Mutating a nanobody against deoxyuridine 5'-triphosphate nucleotidohydrolase

The target is deoxyuridine 5'-triphosphate nucleotidohydrolase from Pentapetalae: MVSFFFFTIICYHCILRSAAETKVPARGKALVPTDLSIAIPEGTYARIAPRSGLAWKHSMDVGAGVIDADYRGPVGVILFNHSDVDFVVKVGDRIAQLIIEKIVTPDVLEVENLDSTVRGEGGFGSTGV

The starting nanobody, numbered sequentially along its chain: QLQLVESGGGLVQPGGSLRLSCEASGSTDNILLVAWYRQAPGKQRELVAWITDGGIIKYADSVKGRFTISRDNAKNTVYLQMNSLRPEDTAIYYCAAMQALGDRQYFHWGKGTPVTVSS

The predicted pose of the binder on its target:
Amino acid sequence: MVSFFFFTIICYHCILRSAAETKVPARGKALVPTDLSIAIPEGTYARIAPRSGLAWKHSMDVGAGVIDADYRGPVGVILFNHSDVDFVVKVGDRIAQLIIEKIVTPDVLEVENLDSTVRGEGGFGSTGV
Amino acid sequence: QLQLVESGGGLVQPGGSLRLSCEASGSTDNILLVAWYRQAPGKQRELVAWITDGGIIKYADSVKGRFTISRDNAKNTVYLQMNSLRPEDTAIYYCAAMQALGDRQYFHWGKGTPVTVSS
């Protein structure tokens, strides 16, 4: 299990690699294991994002890609295959990227009205048409 | 909530066998991977084996050839068959599961089942 720590960065070089040969069925989905667990800074989350080459050339998409800062389980890449042909992931293939992003998680307040803004309901107040 | 309940632990002599079971109940949708971990006294919890929804399996090097993970989807149960047990296999064994809900990955733990291998 490999662990790494990110501070306030966008990880252009954080490529997730497959730990196992995995078939992603045509029009289907599969979990591709990575053999990684991560620890990331508080105030961030990790996002598993598709690689542009897999998305464009093979119609691969990533699902359930949010990894909270307190998650300590193994990182998995859920690939959806939007094509009509099976896609086989080989061991060591670059299957996704891992991006550590700063976030805010404010308390949710239910209010009766929203504050007005310059762009409100169409620019200057709700009277802009 | 997803709940994981382990069973099948106990006391066994070296060279013996045990079969652990992990039964999943409650919110069992979208379980993508089930794993067995173990923690010996004074040591960190370590991976023993996992199995994905697609049937991909991994074992820790220390248990390869002796342990077998399998599942019965009709029973929502994952098994760990432990053969040729050694005193070094003494630990609390934990079932864990990866679940994907609301575009997030969650990792759930069972309460553990103790295994003692002693001569």

All structures and binding changes here are computed rather than measured.

The first candidate is F107W, in the binder's CDR3, where phenylalanine rests against target Y71, G73 and P74. Its predicted effect is to improve binding, so it becomes the running best. Tryptophan keeps those partners, while binder M98 and Q105 gain packing against target G76. The larger ring probably covers this loop more fully and helps seat its neighbors.

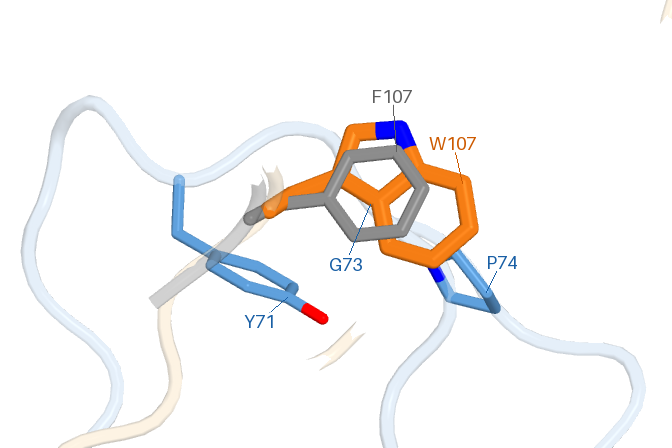
F107W, with the old side chain in gray, the new in orange, and target Y71, G73 and P74 in blue. The close-ups each come from a single predicted structure, whose polar contacts are dashed; some don't hold up in repeat predictions, and the text doesn't count them.

G55D changes a CDR2 glycine with no lasting target contact. In the model, this binder matches the running best, and the mutation is not kept. Aspartate finds no partner either, which may be why its charge matters little.

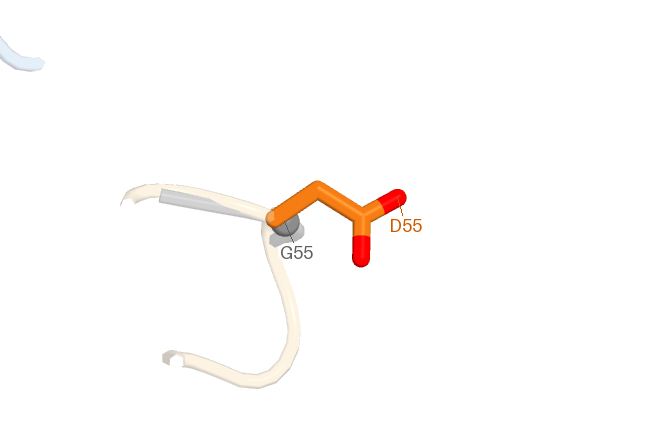
G55D, with no target residue close enough to draw.

I56R+D103S replaces a CDR2 isoleucine lying against target T22 and a CDR3 aspartate whose backbone hydrogen-bonds to that of target G65 and V66. Here's the takeaway: predicted binding deteriorates sharply. Arginine trades T22 for packing on target A20 and a hydrogen bond to the E21 backbone, while serine retains the backbone bonds. Lost packing or the more positive charge could be responsible, but the mutations cannot be judged separately.

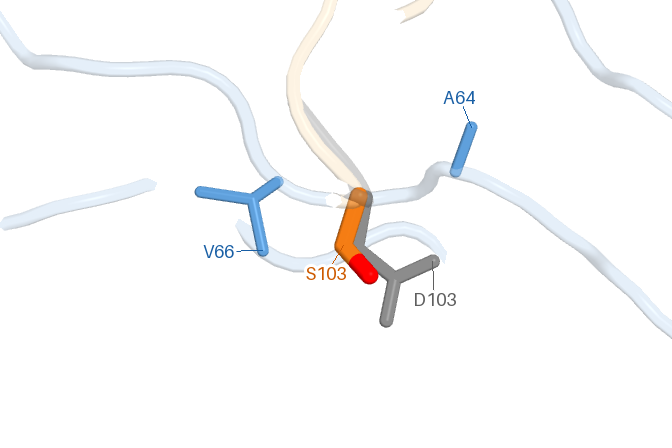
D103S beside target A64 and V66.

L33V shortens a CDR1 leucine that meets target L31. The computed effect is a large reduction in binding. Valine only grazes L31, binder L32 loses that contact, and binder M98 loses target P74 and G76. A short, beta-branched side chain seems to loosen the whole hydrophobic cluster.

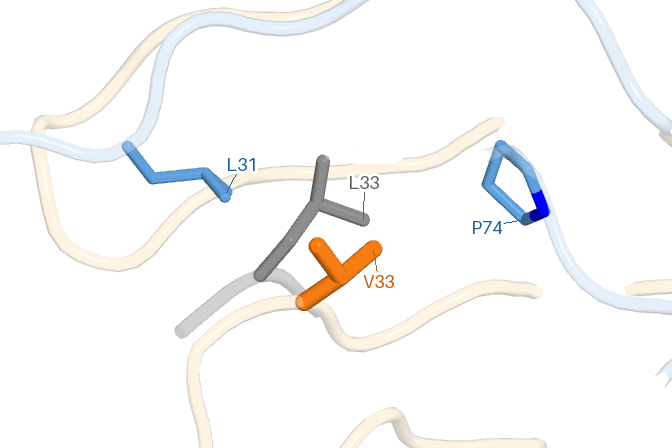
L33V beside target L31 and P74.

W50F+Q105L alters a CDR2 tryptophan lying on target P33 and a CDR3 glutamine nestled against target I67, Y71 and G76. The glutamine also hydrogen-bonds to the target backbone at A64, V66 and G76. This binder is predicted to underperform the running best by far. Phenylalanine still reaches P33, but leucine retains only the backbone bond to V66 and the packing on I67 and Y71. Losing the amide's hydrogen bonds is a likely cost, although W50F may contribute.

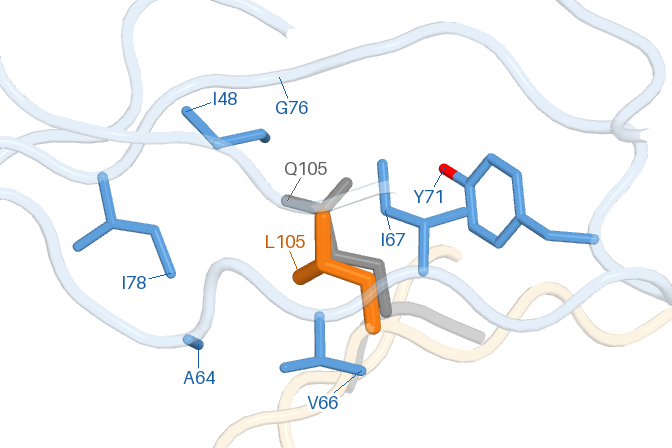
Q105L among target A64, V66, I67, Y71 and G76.

Q105R+W107F changes the same glutamine along with the tryptophan covering target Y71, G73 and P74. The takeaway is that modelled binding deteriorates. Phenylalanine keeps those partners, and arginine still bonds to target A64 and G76, but it leaves V66 and I67 and touches I78. Binder D103 also loses its backbone bonds. Arginine may be too long to let CDR3 lie flush, and the smaller ring may add to the loss.

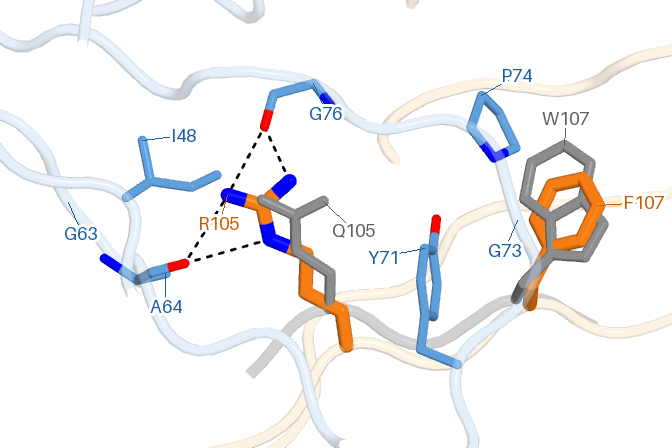
Q105R+W107F among target A64, Y71, G73, P74 and G76.

L32V trims a CDR1 leucine touching target L31 and I78. It does essentially nothing to predicted binding and is not kept. Valine holds L31 but gives up I78, suggesting that this contact is dispensable.

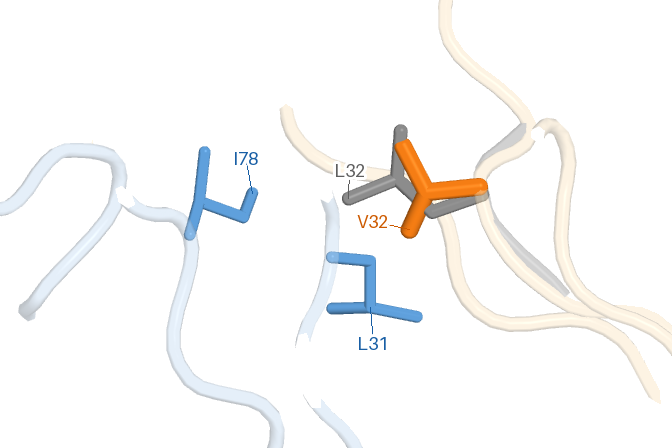
L32V beside target L31 and I78.

L33M+G54S changes the binder leucine resting on target L31 and a CDR2 glycine with no steady partner. This binder is predicted to outbind the running best, and both mutations carry forward. Methionine still meets L31, and serine makes no lasting contact. A long, flexible side chain may fit the cluster better, but the contacts do not explain the gain or assign it to either mutation.

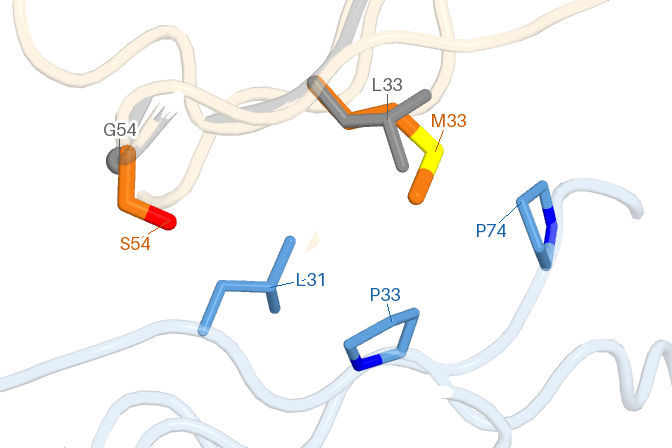
L33M+G54S with target L31, P33 and P74.

I57T replaces a CDR2 isoleucine that has no stable contact with the target. Here's the takeaway: computed binding deteriorates. Threonine has no partner either, but the interface shifts. Despite some new packing, binder L32 leaves target L31, binder M98 leaves target P74, and binder W50 loses the hydrogen bond it makes to target D35 in the running best. Isoleucine may support the shape of CDR2.

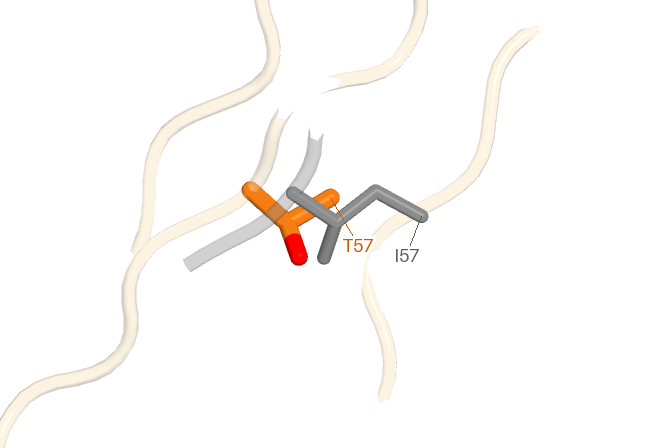
I57T, with no target residue near enough to show.

W107A removes the ring spanning target Y71, G73 and P74. The expected effect is to reduce binding. Alanine reaches only Y71, and binder M98 and Q105 both lose packing on target G76. A methyl group is probably too small to cover this surface or brace its neighbors.

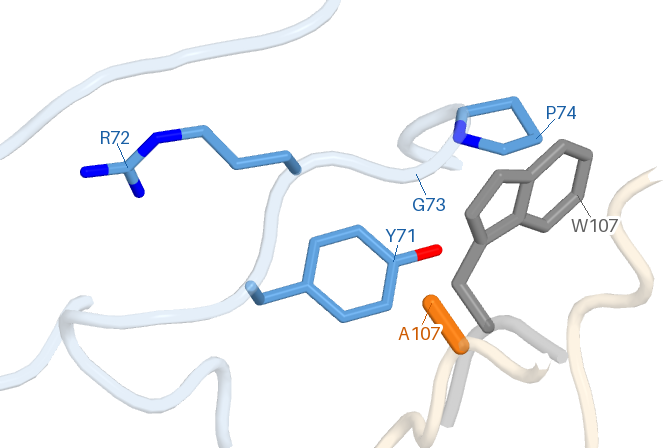
W107A beside target Y71, R72, G73 and P74.

W107N puts a polar amide in place of that same ring. In the model, this binder underperforms the running best. Asparagine touches target Y71 and hydrogen-bonds to the backbone of R72 and G73, but binder M98 loses its target packing. The new bonds apparently cannot repay the lost nonpolar contact.

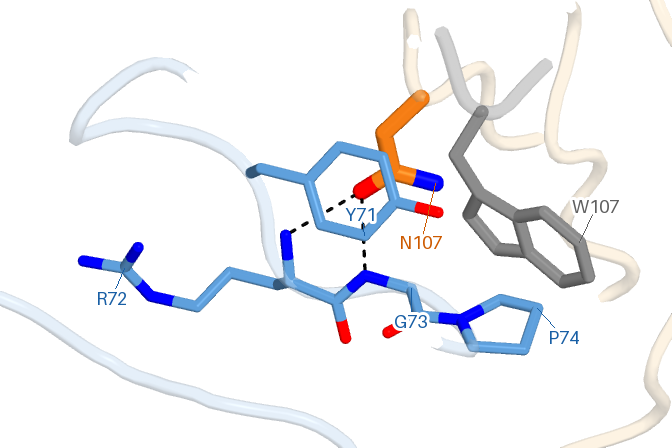
W107N beside target Y71, R72, G73 and P74.

M98I+D103A changes the CDR3 methionine lying across target L31, P74 and G76, and the aspartate paired by its backbone with target G65 and V66. The takeaway is a steep fall in predicted binding. The model cannot place this binder reliably, so there are no contacts to interpret. Branching at 98 or a changed loop shape at 103 could each play a part.

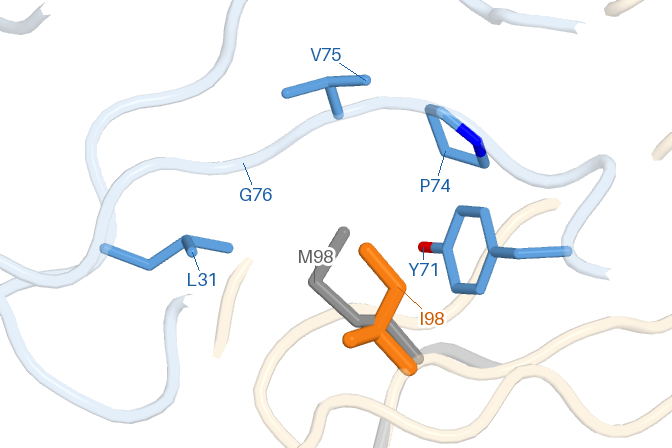
M98I with target L31, Y71, P74, V75 and G76.

W107F, on its own, shrinks the ring over target Y71, G73 and P74. Its computed effect is to reduce binding. Phenylalanine touches the same residues, but binder Q105 loses packing on target G76. This mirrors the first candidate and suggests that ring size matters.

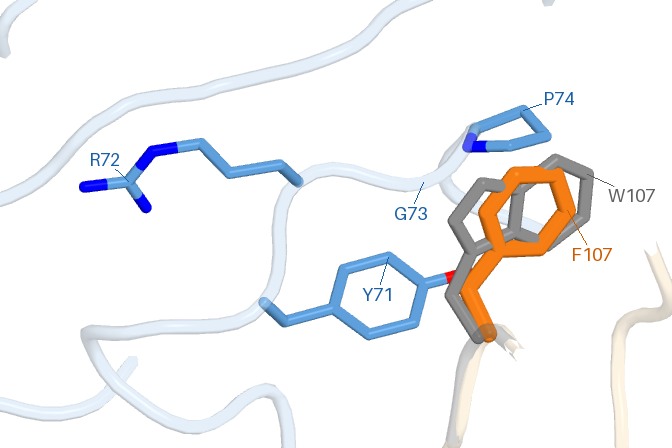
W107F beside target Y71, R72, G73 and P74.

A100V enlarges a CDR3 alanine that just brushes target A64 and I78. This binder is predicted to outbind the running best, and takes its place. Valine settles against A64, so its extra methyl groups probably fill space that alanine leaves empty.

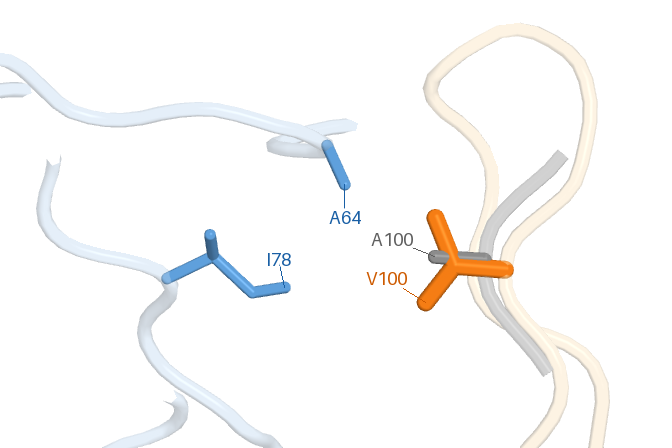
A100V beside target A64 and I78.

I56K replaces the CDR2 isoleucine resting on target T22. Here's the takeaway: predicted binding deteriorates. Lysine leaves T22 and hydrogen-bonds to the backbone of target E21, much as arginine does. Nonpolar packing seems worth more here than that bond.

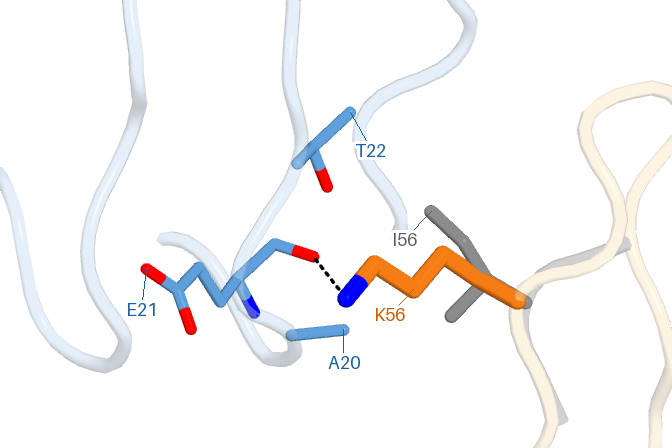
I56K beside target A20, E21 and T22.

W107A again removes the ring over target Y71, G73 and P74, now with binder V100 present. Its modelled effect is to reduce binding. Alanine retains only Y71, binder M98 loses target P74, and binder Q105 loses packing on target G76. New packing by binder M33 and T52 on target P33 seems unable to compensate.

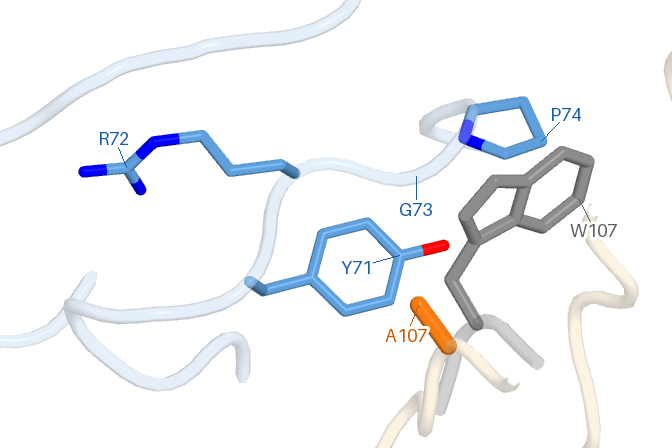
W107A beside target Y71, R72, G73 and P74.

W50N changes the CDR2 tryptophan that lies on target P33 and hydrogen-bonds to target D35. This binder is predicted to match the running best, and is not kept. Asparagine makes no lasting contact, so the ring's interactions apparently add little overall.

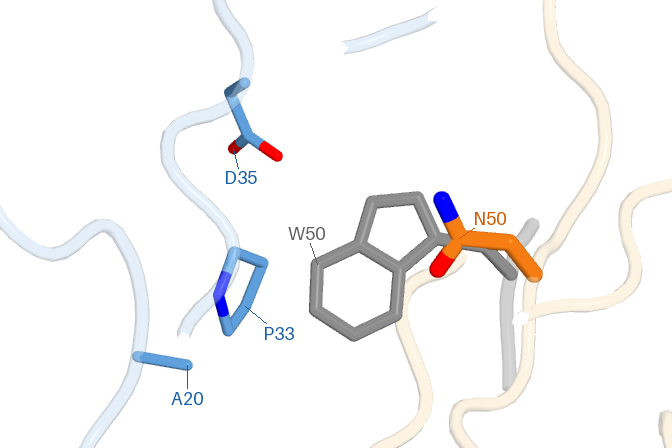
W50N with target A20, P33 and D35.

T52I replaces a CDR2 threonine touching target L31. The takeaway is that computed binding holds steady, and the running best stands. Isoleucine keeps L31 and adds target P33, while nearby binder residues gain some contacts and lose others. These changes may simply cancel.

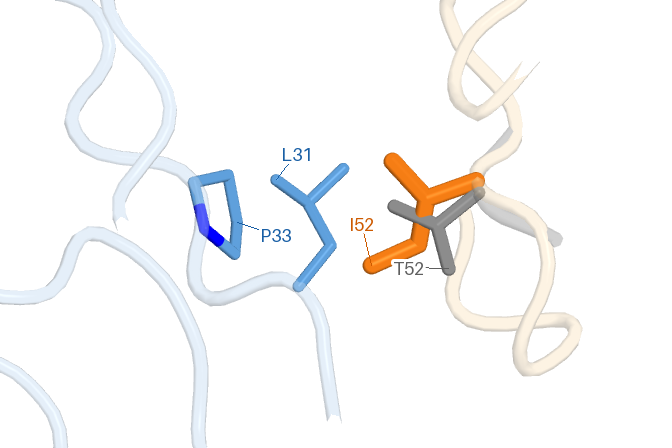
T52I beside target L31 and P33.

The best design overall carries L33M+G54S+A100V+F107W and is predicted to bind far better than the start, with a confidently modelled interface: QLQLVESGGGLVQPGGSLRLSCEASGSTDNILMVAWYRQAPGKQRELVAWITDSGIIKYADSVKGRFTISRDNAKNTVYLQMNSLRPEDTAIYYCAAMQVLGDRQYWHWGKGTPVTVSS

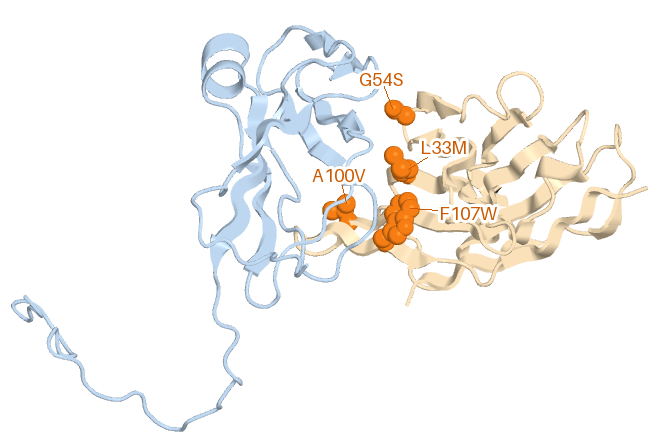
The final complex, with the target in pale blue, the binder in pale orange and the mutated side chains as orange spheres.

The predictions favor a binder that combines nonpolar packing with hydrogen bonds to the target's backbone. The clearest preference is tryptophan at binder position 107, over target Y71, G73 and P74. They also favor valine over alanine at 100, against target A64, a long hydrophobic side chain at 33, against target L31, and isoleucine at 56 and 57. Binder Q105 and D103 supply the bonds to the target backbone and M98 links target L31 with P74. All three look worth keeping, though each is changed only alongside another mutation. The salt bridges from binder K58 and R104 to target D35 and D68 persist but are untested.

Binder positions 32, 50, 52 and 55 tolerate the single mutations tried. The predictions argue against a smaller side chain at 107, a short branched one at 33, a long positively charged one at 56 and threonine at 57, and more generally against giving up snug packing for a new hydrogen bond.